# Mutating a minibinder against a WH2 domain-containing protein

Target, a WH2 domain-containing protein: MALPILSAEARAGALQQAVAVRKERADLLADIKDGKVSLRDVLGREDPVVARIRVRRLLEALPRIGKIRAGQILREFGISETRRVQGLGTRQRERLLALFPAQE

Starting binder: SLKELFDSLSEEEQIEILKTFVFGNPEGYEYAKKVFLEIFKDEENYTDELFEDDVIDNIYFQPSFIAKIVISFLENQ

Computed backbone of the complex, before any changes:
């Protein structure tokens, strides 16, 4: 099966773009863990960095939420393990925010 | 041409078509993955999860790049 002919510049551009997005997303998740950014702030964003975050990874970034608890939340709310933030319905978003209320 | 047709679509339509090719078509998924494996050939553990994250991010940030992959697949059928 023949792969497309991609210029070195196009290949390098795709590589650099993926690495940059990975870093931006990782920095955001770290800010969530450190309490600098709230779950409400994240769910209010519609840009691709946030929109494509796997809900499982988002939950795991919350303080005191590990892999087991994140999985329990997903199952309880009927959210698949592969669901990304953009795929959350309004009701699912409201349920998640109610579980993790903003600090006073 | 396929390129002309794709370019005539709205941004939202372009993104949805690219997502459907990669994630709704097993042959399309594997073709795109082969391209990304070559891009990331130096990465020791390029998992399907990483590929899926990278390709979807490229669909949103560099749709023309993914479109070249899709058109190449379709024109070489």
């Amino acid at each position: 099966m023949a792969l497309p002919i991609l210029s070195a510049e196009a290949r390098a551009g795709a590589l650099q773009q993926a690495v940059a997005v990975r870093k931006e997303r990782a920095d955001l998740l770290a800010d969530i863990k450190d309490g600098k950014v709230s779950l409400r702030d994240v769910l209010g964003r519609e840009d691709p960095v946030v929109a494509r975050i796997r809900v499982r990874r988002l939950l795991e970034a919350l303080p005191r939420i590990g892999k087991i608890r994140a999985g329990q939340i997903l199952r309880e709310f009927g959210i698949s393990e592969t669901r990304r933030v953009q795929g959350l319905g309004t009701r699912q978003r409201e349920r998640l925010l109610a579980l993790f209320p903003a600090q006073e | 041409s396929l390129k002309e047709l794709f370019d005539s679509l709205s941004e939202e339509e372009q993104i949805e078509i690219l997502k459907t090719f990669v994630f709704g078509n097993p042959e399309g998924y594997e073709y795109a993955k082969k391209v990304f494996l070559e891009i990331f050939k130096d990465e020791e553990n390029y998992t399907d999860e990483l590929f899926e994250d990278d390709v979807i991010d490229n669909i949103y940030f560099q749709p023309s790049f993914i479109a070249k992959i899709v058109i190449s697949f379709l024109e070489n059928q």

All structures and effects on binding below are computed estimates, not measurements.

## The acidic helix and its neighbors

Step 1. Binder Glu49 forms salt bridges with target Arg54, Arg56 and Arg57, and binder Glu52 with Arg54. Assume Glu49Lys/Glu52Tyr is introduced. Is binding predicted to drop?

Prediction: Yes, sharply, and the binder cannot be reliably placed. Removing both acids and adding a positive charge probably makes this surface a poor match for the arginines.

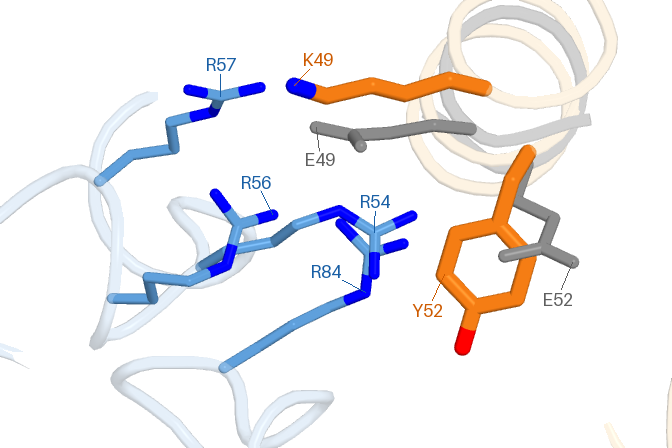
Glu49Lys/Glu52Tyr overlaid on the parent's pose, with old side chains gray, new ones orange, and target Arg54, Arg56 and Arg57 blue. Each close-up shows one of several predicted models, with close polar atoms joined by dashes; the text goes by what most predictions agree on, which may be fewer bonds.

Step 2. Binder Tyr31 contacts target Met1 through Pro4, Ile39 meets target Arg11 and Leu15, and Gln62 hydrogen-bonds to the target's Gly13 backbone. Does Tyr31Met/Ile39Tyr/Gln62Leu give stronger predicted binding than the parent sequence?

Prediction: No, binding weakens greatly, leaving no dependable complex. Neither methionine nor leucine can replace the polar side chains' hydrogen bonding, which may contribute.

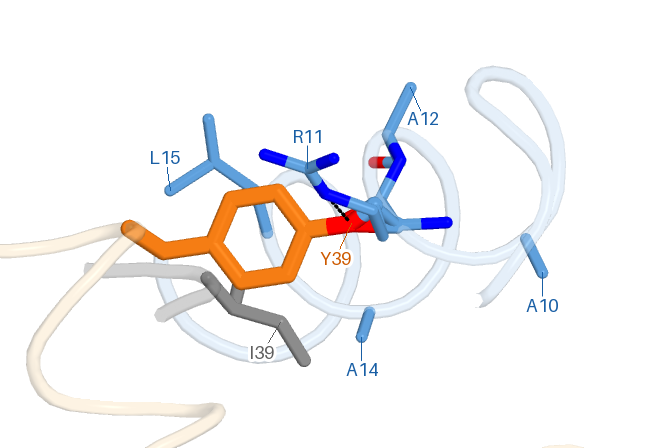
Ile39Tyr beside target Arg11 and Leu15.

Step 3. Binder Glu49 pairs with the target's arginine cluster, while Asp54 touches target Ala18 and pairs with Arg22. Is predicted binding worse or better with Glu49Asp/Asp54Tyr?

Prediction: Much worse, with no clear placement. The shorter Asp49 may fall short of its partners, and Tyr54 trades a charge for bulk.

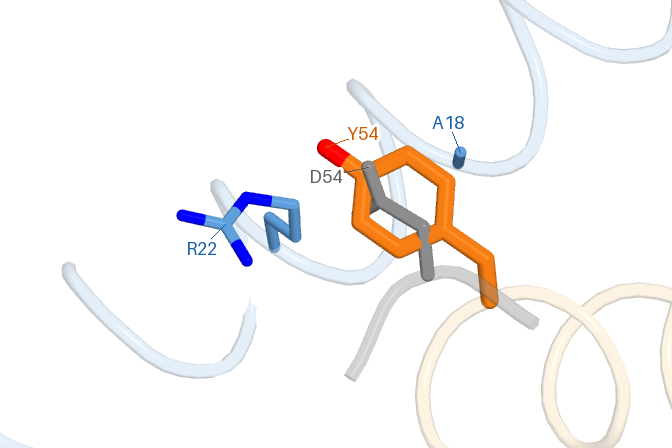
Asp54Tyr beside target Ala18 and Arg22.

Step 4. Binder Glu52 pairs with target Arg54, and Gln62 bonds to target Gly13. Is Glu52Lys/Gln62Tyr expected to reduce binding?

Prediction: Yes, it reduces it. Tyr62 rests against target Gln17 and Val21, but Lys52 finds no lasting partner, and binder Glu49 loses its bridge to target Arg56. The new packing apparently cannot repay the lost polar contacts.

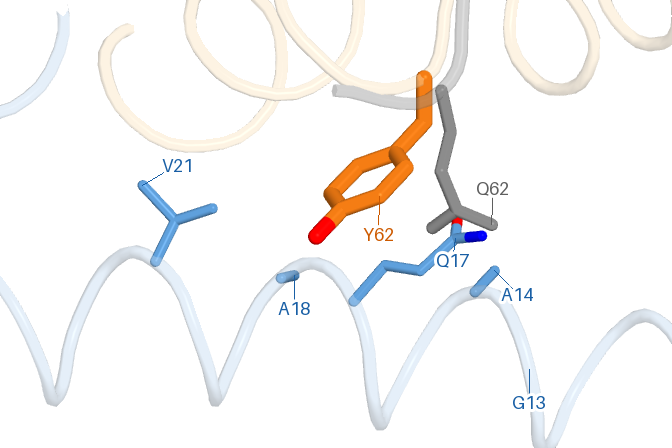
Gln62Tyr beside target Gly13, Gln17 and Val21.

## Across the arginine-rich face

Step 5. Binder Gly24 has no stable target contact, and Ile56 lies against target Arg52. Assume Gly24Lys/Ile56Tyr is introduced. Is binding predicted to drop?

Prediction: No, it rises, and this becomes the parent sequence. Tyr56 keeps target Arg52, reaches Arg84 and hydrogen-bonds to Gln86. A ring suits arginine's flat, charged tip, though Lys24, still off the interface, might also help by stabilizing its helix.

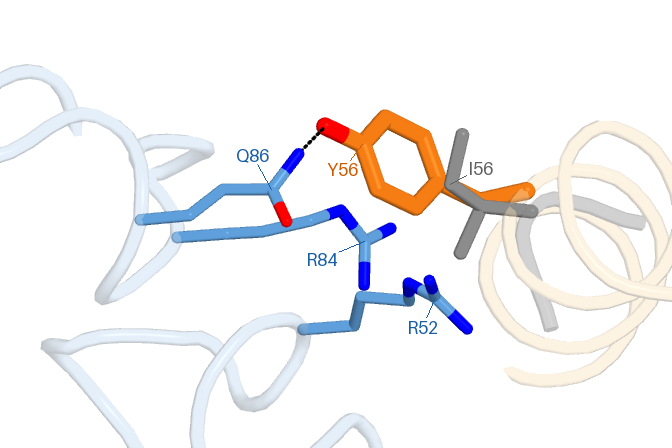
Ile56Tyr among target Arg52, Arg84 and Gln86.

Step 6. Binder Glu43 and Asp57 form salt bridges with target Arg22 and Arg25, respectively. Does Glu43Asp/Asp57Leu give stronger predicted binding than the parent sequence?

Prediction: No, binding is far weaker and the arrangement uncertain. Leucine cannot balance Arg25's charge, and Asp43 may be too short to reach Arg22.

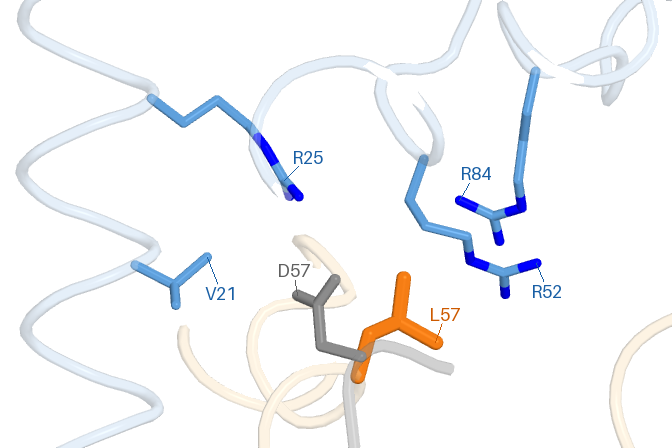
Asp57Leu beside target Val21, Arg25 and Arg52.

Step 7. Binder Glu43 pairs with target Arg22, Phe61 leans on target Gln17, and Ile69 grazes target Pro4. Is predicted binding worse or better with Glu43Gln/Phe61Gly/Ile69Thr?

Prediction: Worse. Gln43 holds Arg22 by only a hydrogen bond, Gly61 loses contact, and Thr69 still just brushes Pro4. Weaker charge attraction and a helix loosened by glycine are plausible causes.

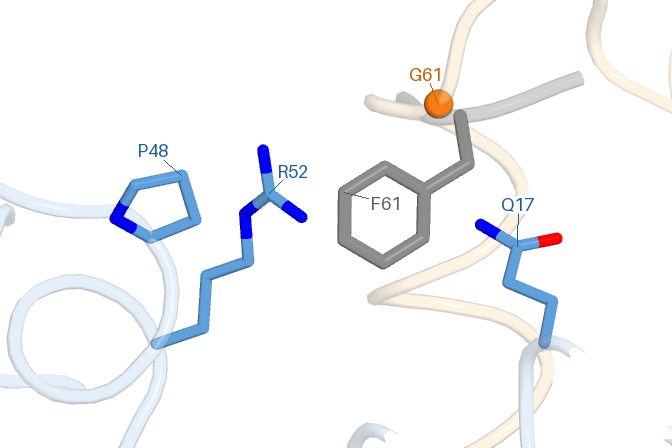
Phe61Gly near target Gln17, Pro48 and Arg52.

Step 8. Binder Phe40 covers target Leu15 and Ala18, and Asp54 pairs with target Arg22. Is Phe40Ile/Asp54Glu expected to reduce binding?

Prediction: Yes, greatly. Ile40 scarcely reaches Leu15. Glu54 touches Ala18 and keeps Arg22, but binder Glu43 loses its own bridge to that arginine. An underfilled hydrophobic patch and disturbed charge pairing may both matter.

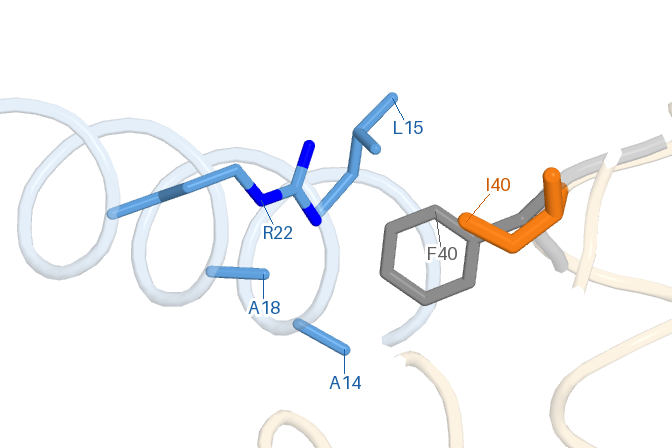
Phe40Ile beside target Leu15 and Ala18.

Step 9. Binder Glu49 now lies against target Arg54 and pairs with Arg56. Assume Glu49Arg is introduced. Is binding predicted to drop?

Prediction: Yes, it drops. Arg49 puts positive charge near target Arg54, and binder Asp53 switches from that residue to target Arg52. This single mutation points to repulsion, consistent with step 1.

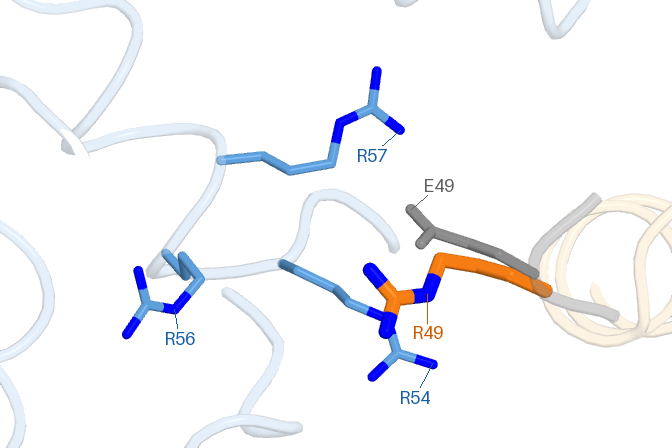
Glu49Arg facing target Arg54, Arg56 and Arg57.

Step 10. Binder Glu52 pairs with target Arg54, and Phe61 touches target Gln17. Does Glu52Gly/Phe61Asn give stronger predicted binding than the parent sequence?

Prediction: No, binding falls steeply, and no trustworthy complex emerges. Glycine removes a salt bridge and may destabilize the helix, while asparagine gives up the ring without adding a charge.

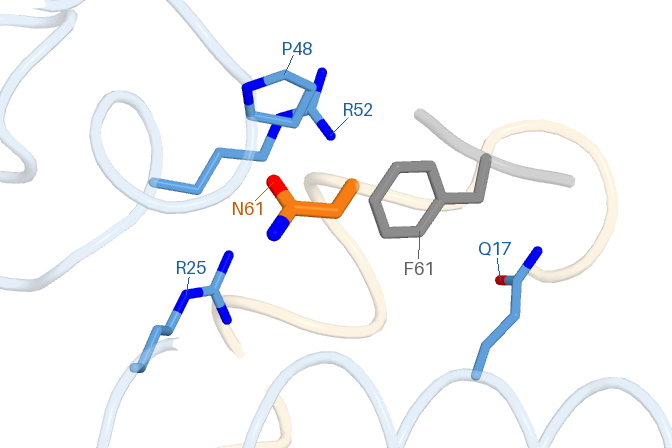
Phe61Asn overlaid on the parent's pose, near target Gln17 and Arg52.

## The target's N-terminal tail and adjoining helix

Step 11. Binder Ile39 sits against target Arg11 and Leu15. Is predicted binding worse or better with Ile39Tyr alone?

Prediction: Worse. Tyr39 keeps Arg11 but exchanges Leu15 for target Leu6, and binder Phe65 loses target Ala10. A compact aliphatic side chain seems to fit better here.

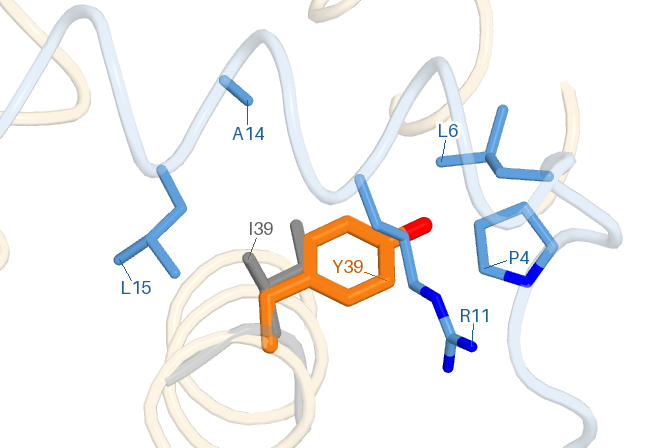
Ile39Tyr among target Leu6, Arg11 and Leu15.

Step 12. Binder Val35 touches target Pro4, Asn58 skims target Ala14 and Gln17, and Phe61 rests on that same glutamine. Is Val35Phe/Asn58Phe/Phe61Asp expected to reduce binding?

Prediction: No, it increases it, and all three mutations enter the parent sequence. Phe35 spans target Leu3, Pro4 and Leu6, Phe58 covers Ala14 and Gln17, and Asp61 pairs with target Arg52. Binder Asp42 also gains a salt bridge to target Arg11. Fuller packing and better charge matching probably help, though their shares cannot be separated.

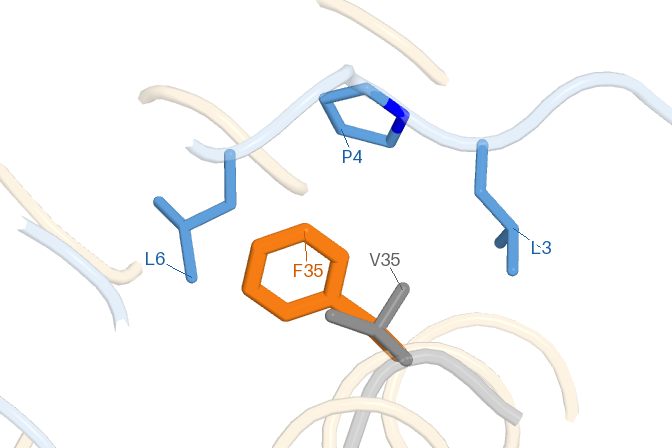
Val35Phe beside target Leu3, Pro4 and Leu6.

Step 13. Binder Asn76 touches target Met1. Assume Asn76Gln is introduced. Is binding predicted to drop?

Prediction: No, it rises, and the mutation is kept. Gln76 touches target Met1 and Ala2 and hydrogen-bonds to the Ala2 backbone. The extra methylene likely brings the amide within reach.

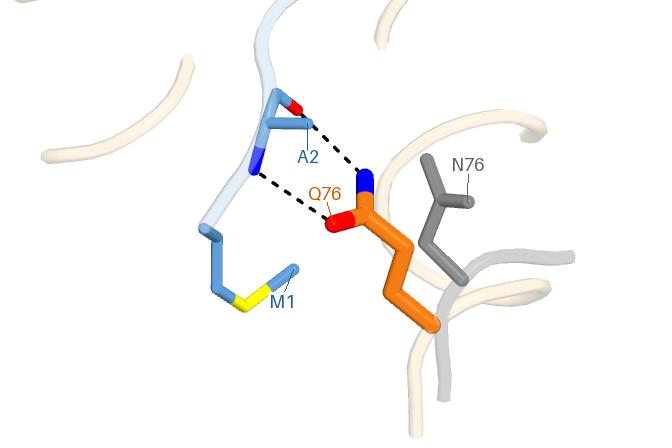
Asn76Gln beside target Met1 and Ala2.

Step 14. Binder Phe65 lies against target Leu6. Does Phe65Pro give stronger predicted binding than the parent sequence?

Prediction: No, binding weakens. Pro65 makes no lasting contact, and binder Tyr31 and Phe35 lose target Pro4 and Leu3, respectively. The ring may support packing all along the tail, and proline may also distort the helix.

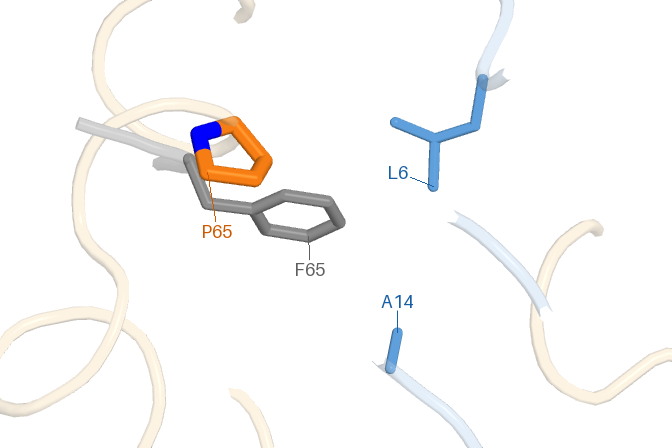
Phe65Pro near target Leu6 and Ala14.

Step 15. Binder Asp42 and Asp54 pair with target Arg11 and Arg22, respectively. Is predicted binding worse or better with Asp42Glu/Asp54Glu?

Prediction: Worse. Glu54 keeps its bridge and touches target Ala18, but Glu42 only grazes Arg11. With charge unchanged, the added length at one or both positions is the likely cause.

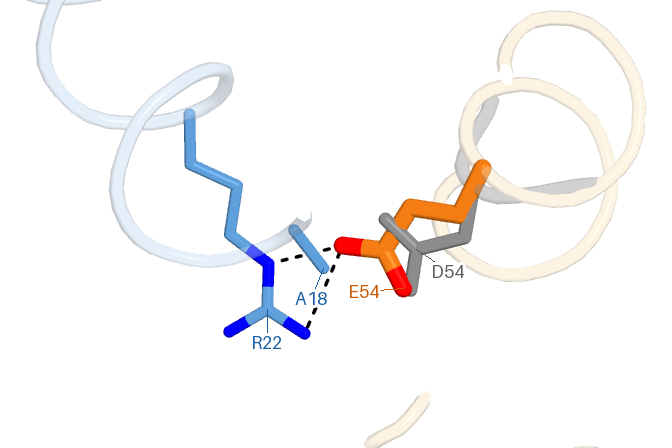
Asp54Glu beside target Ala18 and Arg22.

Step 16. Binder Phe58 covers target Ala14 and Gln17. Is Phe58Ala expected to reduce binding?

Prediction: Yes, it reduces it. Ala58 has no steady partner, binder Gln62 loses its hold on Gln17, and binder Lys41 nears the like-charged target Arg11. The ring appears to fill space against the target helix and steady neighboring contacts.

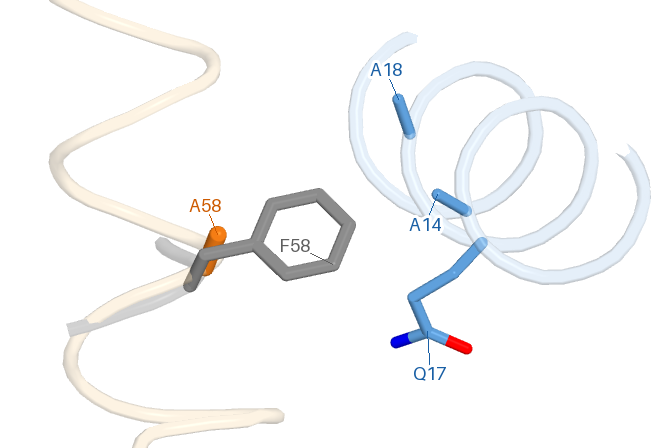
Phe58Ala beside target Ala14, Gln17 and Ala18.

## The whole interface

The best design comes from step 13 and carries Gly24Lys/Val35Phe/Ile56Tyr/Asn58Phe/Phe61Asp/Asn76Gln. Its interface is modelled with confidence, and it is predicted to bind far better than the starting binder.

Final binder: SLKELFDSLSEEEQIEILKTFVFKNPEGYEYAKKFFLEIFKDEENYTDELFEDDVYDFIYDQPSFIAKIVISFLEQQ

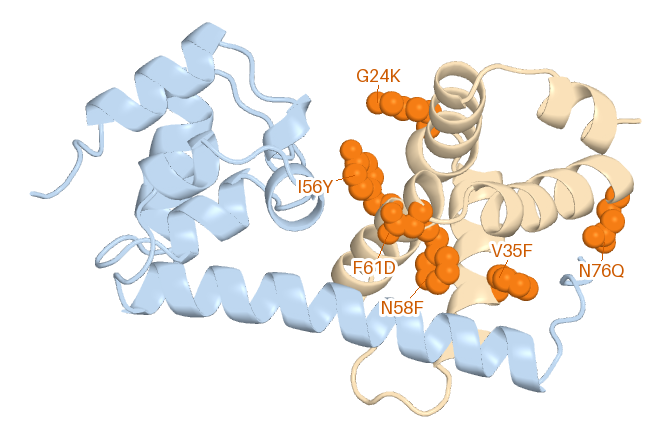
The final complex, with the target pale blue, the binder pale orange and the mutated side chains as orange spheres.

The predictions favor an acidic surface opposite the target's arginines: binder Asp42, Glu43, Glu49, Glu52, Asp53, Asp54, Asp57 and Asp61, with Tyr56 and Tyr60 lying against target Arg52 and bonding to Gln86. Along the target's tail and adjoining helix, they favor aromatic rings at binder positions 31, 35, 40, 58 and 65, a compact Ile39, and an amide at 76 long enough to reach the target backbone.

They disfavor positive charge at binder positions 49 and 52, tyrosine at 39, and loss of the rings at 40, 58 or 65. Even swapping aspartate and glutamate warrants caution. The evidence is most direct at 39, 49, 58, 65 and 76, each mutated alone; elsewhere it rests on combined mutations or modelled contacts.